Designing a minibinder against a DUF3010 family protein

This site on a DUF3010 family protein from Pseudomonadota poses a problem of mixed chemistry. A binder has to cover a loop rich in glycine and alanine, strands with small polar residues and a few exposed hydrophobic side chains, all among charges of both signs. The starting point is a helical minibinder of 89 residues. All structures and binding effects here are computed, and none has been measured in a laboratory.

Target sequence: MAERWLGLTASKEAVVVVDATIPDDDGPILINADDTWRVQKGDRPAAYNVLHQQCADYVRENGIDSVVVKASAVAGKGSATLGFLLSAEVRGVVLAAAASQCPVKALSKAVISKTYGDRKVDEYVADDAFWAAQTTGGNLRKLSREAAMLLIAARNA

Starting binder: STLEYMYRLDAATERLIDRQDPRSERALIRELRRVRREFRGDDDIVFAAEDLIDALENKSGDIPELSHKATNVEDALQEHFQEELARNQ

Structure prediction before any mutation:
């Protein structure tokens, strides 16, 4: 049975969102939407509350069956910049919002790479021919390719 | 060190987000070029850095999208750093 999945990647100012129908076969995923959810400027706790509601509402209202989020890289020995920490906060907001509505999976870049075998994720993200073959329906921005890779990786898990 | 590059990149990105002027754009481009040169053997870093440089030079993308591309560069640097730590175990 075809399912409707959401792929999310977070940064400190935004969440990139790919909404796709995953076919029962190995055919291309059908892009329903490619969007950017913005973290409002100003009062950051209030912005997180808005983002949380926006995500939870989207998942419920569009009948999203599963959400896949890009997991954080491991940080150690002083490698956590402010930007890294702020993006982790944004990721946590959307993880919680999605989990309130449906199953959620977090995939690391390393896990995604193991799934695809012989090429790194970033090599696939750059390959226009790959995306022309793997997607149908609406347009998919280059910015959104990593979020779409989450969906392809999760399908093949 | 990789940490020094990560902190300089983070600071330059914050200045661009705050100021949104040609000087902050040029400063970020300069830092990205240093990253690309220093980490030329890491294809993930080079690709992410070039992607952001191209966006800045072509004036394409709004601040949230540019910030997202900067996050991609930082993520690639994080992975590189973690690989360095693993090799030194």
């Amino acid at each position: 049975m075809a399912e409707r999945w959401l792929g999310l990647t977070a940064s400190k100012e935004a969440v990139v969102v790919v909404d796709a129908t995953i076919p029962d076969d190995d055919g291309p995923i059908l892009i329903n939407a490619d969007d950017t959810w913005r973290v409002q400027k100003g009062d950051r706790p209030a912005a997180y509350n808005v983002l949380h509601q926006q995500c939870a509402d989207y998942v419920r209202e569009n009948g999203i069956d599963s959400v896949v989020v890009k997991a954080s890289a491991v940080a150690g020995k002083g490698s956590a910049t402010l930007g890294f920490l702020l993006s982790a906060e944004v990721r946590g907001v959307v993880l919680a919002a999605a989990a309130s509505q449906c199953p959620v999976k977090a995939l690391s870049k390393a896990v995604i790479s193991k799934t695809y075998g012989d090429r790194k994720v970033d090599e696939y993200v750059a390959d226009d021919a790959f995306w022309a073959a793997q997607t149908t329906g609406g347009n998919l921005r280059k910015l959104s390719r990593e979020a779409a890779m989450l969906l392809i990786a999760a399908r093949n898990a | 060190s990789t940490l020094e590059y990560m902190y300089r990149l983070d600071a330059a990105t914050e200045r661009l987000i705050d100021r949104q002027d040609p000087r902050s754009e040029r400063a970020l481009i300069r830092e990205l070029r240093r990253v690309r040169r220093e980490f030329r053997g890491d294809d993930d870093i080079v690709f992410a850095a070039e992607d952001l440089i191209d966006a800045l030079e072509n004036k394409s993308g709004d601040i949230p999208e540019l910030s997202h591309k900067a996050t991609n560069v930082e993520d690639a640097l994080q992975e590189h750093f973690q690989e360095e730590l693993a090799r030194n175990q």

Target residues are always labelled as such, and all others belong to the binder. At the start, helix 1 lies against target S79 and T81, while helix 3 sits near target D122. Helix 4 runs from target R38, past target L143, to target S79 and F84. Each variant is made from the best design so far, called the template, and compared with it.

1. K59→H + P64→A leaves predicted affinity about the same. Loop position 59 has no steady target contact with either side chain. In helix 4, P64 rests against target R38, whereas alanine only grazes target A14, T36 and R38. H68 also loses its hydrogen bonds to target T9 and S11, which suggests that they are dispensable. The starting design remains the template.

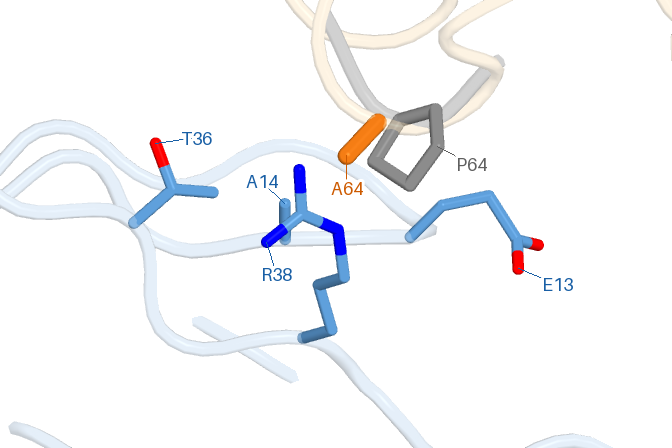
P64→A beside target E13, A14, T36 and R38, with the old side chain in gray, the new one in orange and target residues in blue. Throughout, dashed lines are the polar contacts of just the one model drawn; some don't hold up in repeat predictions, and the text doesn't count them.

2. F47→D + K69→Y is predicted to bind more tightly. In helix 3, F47 gives up its packing against target V125 and A126, and the aspartate sits near the like charge of target D122. Position 69 in helix 4 only brushes target L143 before and after. These local contacts do not explain the gain. It may come from elsewhere in helix 4, where I63 now meets target E13 and S67 hydrogen-bonds to the backbone of target K12 and E13. Both mutations are carried forward.

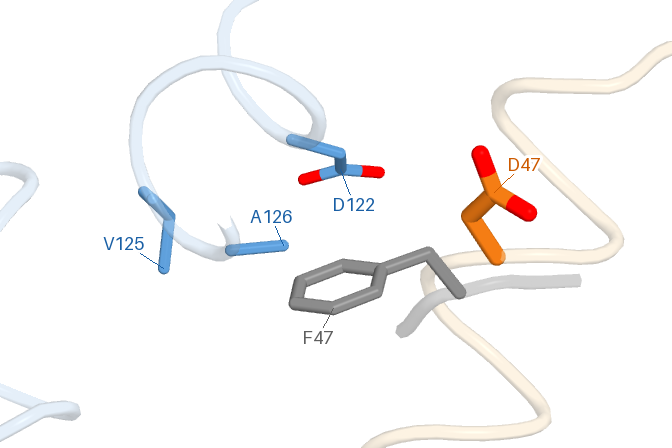
F47→D with target D122, V125 and A126.

3. With E65→Y, predicted binding is weaker. This helix 4 glutamate leans on target L143. Tyrosine also reaches target V16 and R141 and hydrogen-bonds to the backbone of target K142 and L143. However, I63 and P64 lose packing, and S67 loses its bond to target K12. The larger ring may win its contacts at its neighbors' expense, and E65 stays.

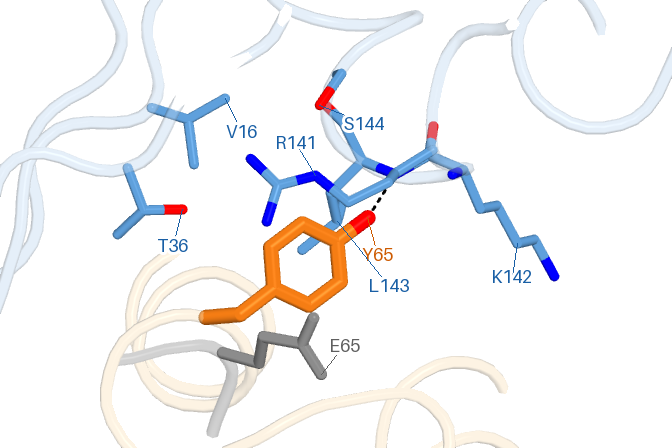
E65→Y with target V16, R141, K142 and L143.

4. I63→T + D75→N + F81→L ranks far worse. All three mutations thin out helix 4 contacts. Threonine only skims target E13, where isoleucine packs, and leucine likewise falls short of the phenylalanine's contact with target S79. Neutral asparagine cannot keep the salt bridge from D75 to target K70. Any of these losses could contribute, and the template is unchanged.

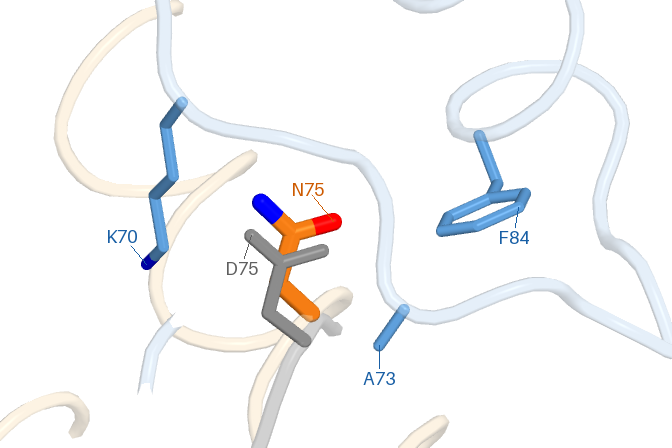
D75→N with target K70, A73 and F84.

5. For H68→F + F81→S, predicted affinity decreases sharply. In helix 4, H68 hydrogen-bonds to the backbone of target L143. Phenylalanine has no polar group for that bond and instead lies across target T9 to S11 and A14 to V16. Serine at 81 loses the ring's contact with target S79, and Y7 loses its bond to target G78. The added strand packing apparently does not make up for the losses, and neither mutation is kept.

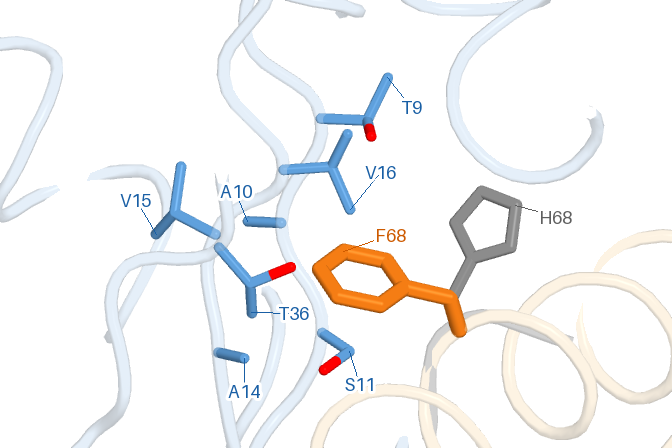
H68→F with target T9, A10, S11, A14, V15 and V16.

6. L3→H + Q82→D is computed to be unfavorable. In helix 1, histidine keeps the leucine's contact with target S79 and adds a hydrogen bond. In helix 4, aspartate replaces a glancing loop contact with packing against target A75 and a bond to the backbone of target G76. Meanwhile, Y7 loses its bond to target G78, and E74 and Q78 lose packing. The new contacts seem to compete with existing ones, and the template stands.

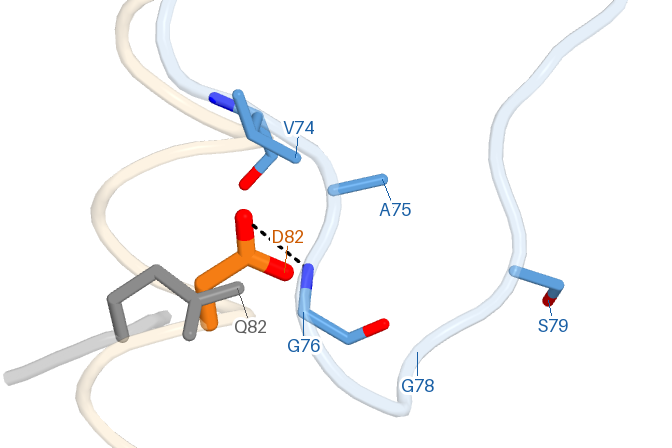
Q82→D with target V74, A75, G76, G78 and S79.

7. E74→D makes no appreciable difference to predicted binding. The helix 4 glutamate hydrogen-bonds to target T81 and lies against target T81 and F84. Aspartate, one carbon shorter, hardly reaches either. Those contacts therefore appear to be worth little, at least while the negative charge is preserved. The template keeps E74.

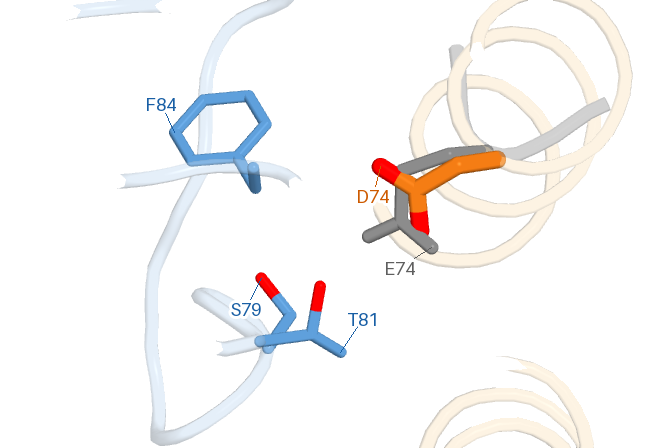
E74→D with target S79, T81 and F84.

8. E74→K + Q78→K ranks far worse. In the template, these helix 4 residues hydrogen-bond to target T81 and S79, respectively. The variant cannot be placed reliably on the target, so its contacts are unknown. Two lysines, one of them reversing a charge, may disrupt the polar contacts with the loop, but their effects cannot be separated. Both are dropped.

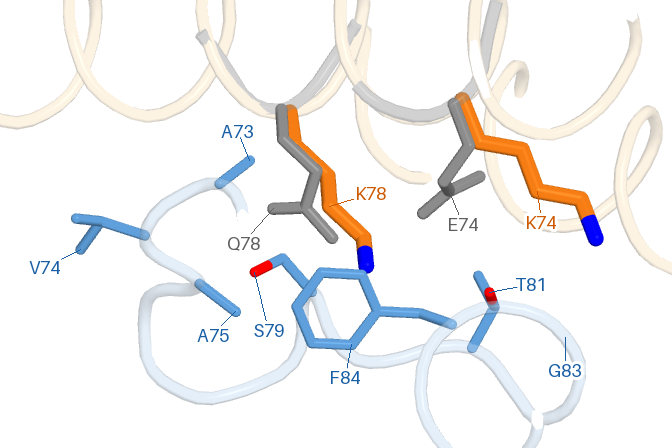
E74→K + Q78→K laid onto the template's pose, with target A73, A75, S79, T81 and F84.

9. With D51→S, predicted affinity increases. Neither side chain at this helix 3 position has a steady target contact, so the effect is presumably indirect. I17 gains contact with target K12, P64 shifts from target A14 to target E13, and E65 bonds to target T36, while I63 and S67 lose contacts. Removing an acid from the helix near target D122 might ease repulsion, though the contacts do not establish this. S51 joins the template.

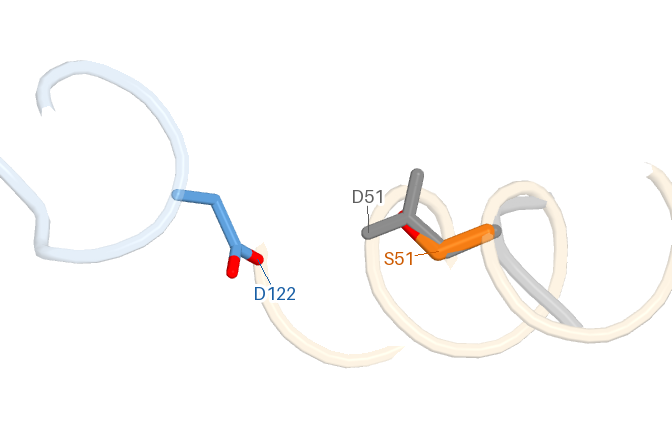
D51→S with target D122.

10. G61→D + F81→Y gives stronger predicted binding. Loop position 61 makes no steady target contact either way. In helix 4, tyrosine preserves the ring's packing against target S79, extends it to target G78 and hydrogen-bonds to the backbone of target S79. A ring with a hydroxyl plausibly suits this exposed backbone, although D61 may share the credit. Both mutations are kept, despite the loss of the Y7 bond to target G78 and the D44 salt bridge to target K120.

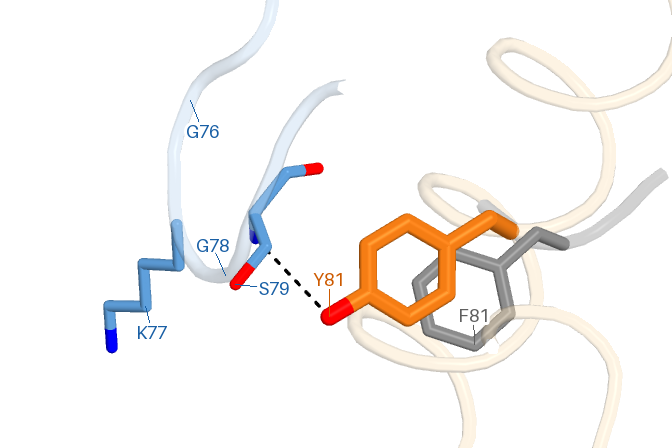
F81→Y with target G76, K77, G78 and S79.

11. D43→P + E65→D is predicted to bind more weakly. In helix 3, D43 forms a salt bridge with target K120, which proline merely brushes. Position 65 stays against target L143 with the shorter acid. The lost salt bridge is a plausible cause, though a backbone effect of proline or the reduced reach at 65 could also matter. Neither mutation is retained.

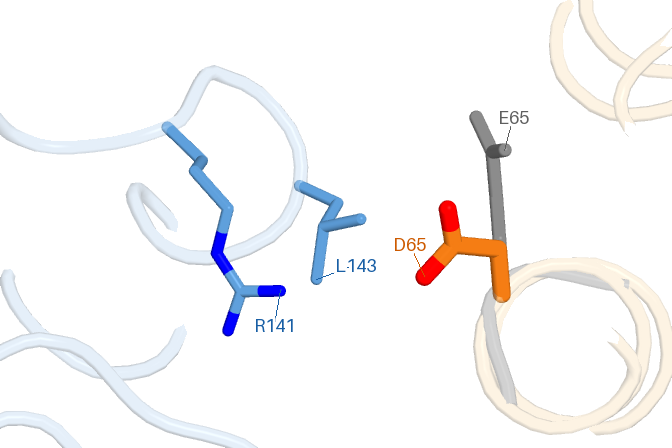
E65→D with target R141 and L143.

12. M6→R + I17→F ranks worse. Both helix 1 positions gain contacts: arginine stays against target T81 and bonds to the backbone of target S79, while phenylalanine covers target K12 as well as target E13. Yet L3 slips off target S79, and E74 loses its packing against target G83 and its bond to the backbone of target F84. The bulkier pair may shift how the helices sit, and the template is unchanged.

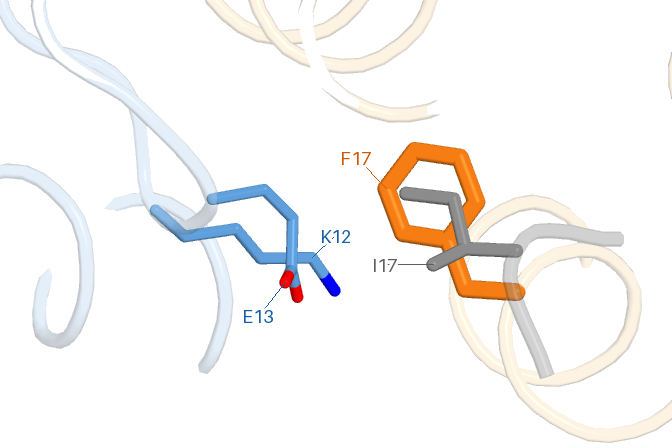
I17→F with target K12 and E13.

13. T13→V + I17→L + P64→A is computed to be favorable. Position 13 in helix 1 has no steady target contact before or after. Leucine touches target E13 more lightly than isoleucine does, and alanine loosens the proline's packing against target A14, T36 and R38. Elsewhere, E74 trades its bond to target F84 for one to target T81, and D75 settles against target F84. Better seating of the helices is a possible reason. P64→A brings no gain in variant 1, so it cannot simply be credited here. All three enter the template.

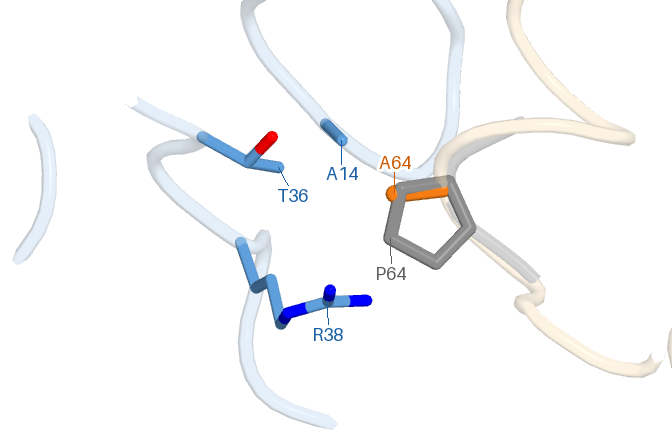
P64→A with target A14, T36 and R38.

14. With E14→W + Q78→W, predicted binding is much weaker. Position 14 in helix 1 loses its faint contact with target K12. Q78 hydrogen-bonds to the backbone of target S79 and rests against target A80 and F84. Tryptophan extends that packing to target A73 and G76, but bonds to the backbone of target V74 instead. N72 and E74 lose their bonds to target E146 and T81, suggesting that the bulky ring unsettles helix 4. Both mutations are discarded.

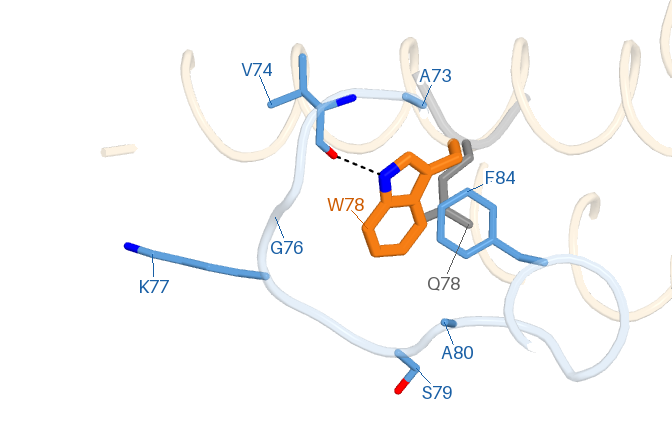
Q78→W with target A73, V74, G76, S79, A80 and F84.

15. For D10→Y + L17→D, predicted affinity decreases steeply. In helix 1, D10 hydrogen-bonds to the backbone of target G83, near the start of a target helix, where a carboxylate is typically well suited. Tyrosine lies along target T81 to G83 without that bond. Aspartate at 17 replaces light contact with a salt bridge to target K12, but also approaches the negative target E13. Either the lost bond or that repulsion could be costly, and the template stays.

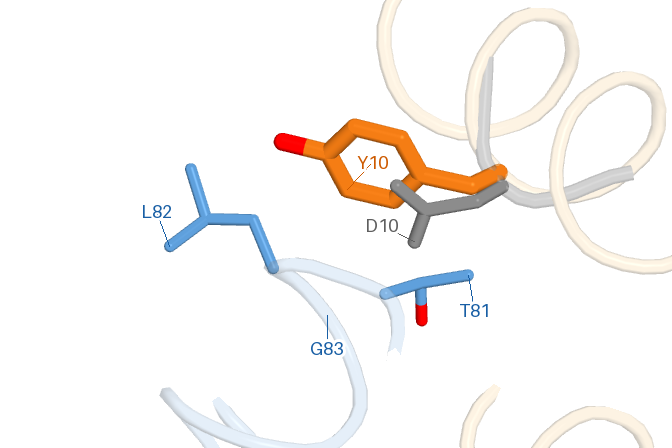
D10→Y with target T81, L82 and G83.

16. D44→N + T71→E is predicted to bind more weakly. In helix 3, asparagine removes a like charge near target D122 but gives up a salt bridge to target K109. In helix 4, glutamate keeps the threonine's contact with target S11, hydrogen-bonds to target S87 and pairs with target R91. M6, Y69 and D75 all lose packing. The new polar contacts may not repay these losses and the cost of stripping water from a carboxylate. Neither mutation is adopted.

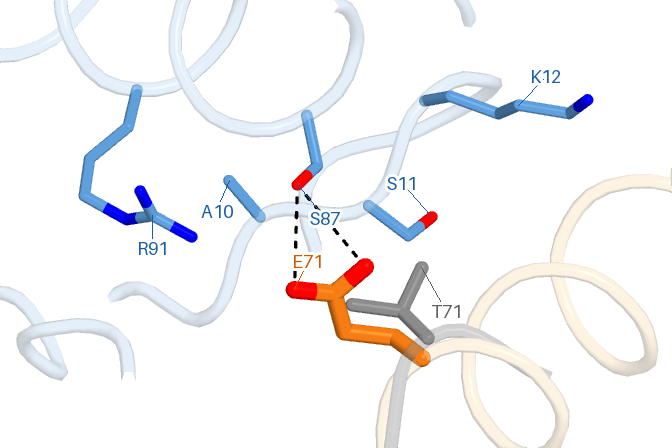
T71→E with target S11, S87 and R91.

The best design overall is variant 13, which ranks far better than the start and has a confidently predicted interface. It carries T13→V + I17→L + F47→D + D51→S + G61→D + P64→A + K69→Y + F81→Y.

Final binder: STLEYMYRLDAAVERLLDRQDPRSERALIRELRRVRREFRGDDDIVDAAESLIDALENKSDDIAELSHYATNVEDALQEHYQEELARNQ

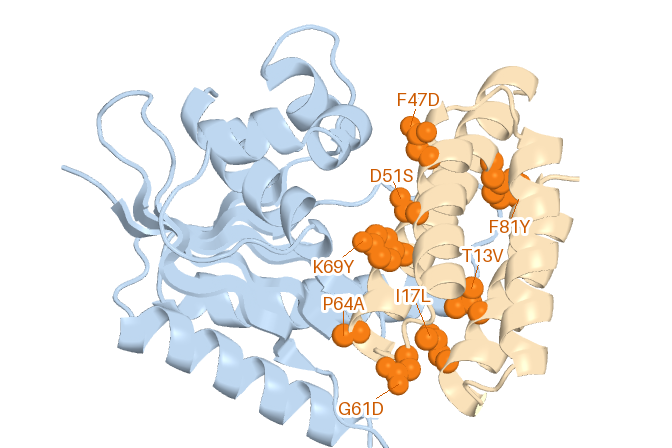
The final complex, with the target in pale blue, the binder in pale orange and the side chains that differ from the start as orange spheres.

Against this target, the predictions favor a binder that meets the glycine-rich loop and the helix after it with hydrogen bonds to the backbone. That means a small acid at 10 for target G83, glutamine at 78 and tyrosine at 81 for target S79, and glutamine at 82 for target K77. L3, M6 and Y7 supply the surrounding packing. Along helix 4, polar S67 and N72 bond to the target, while E65, H68 and Y69 gather around target L143. Acids at 44 and 62 pair with target K109 and R38. Away from direct contact, serine is preferred to aspartate at 51, and light contact appears sufficient at 17 and 64.

The predictions disfavor variants with large aromatic replacements at 10, 17, 65, 68 or 78, lysines at 74 and 78, or no ring at 81. Variants that remove the acid at 43, 44 or 75, or add one at 17 or 71, also fare worse. Most of these mutations come in combinations, so the individual preferences are tentative. Extra contacts at a mutated position often accompany weaker predicted binding, so judge each mutation by what the rest of the interface keeps.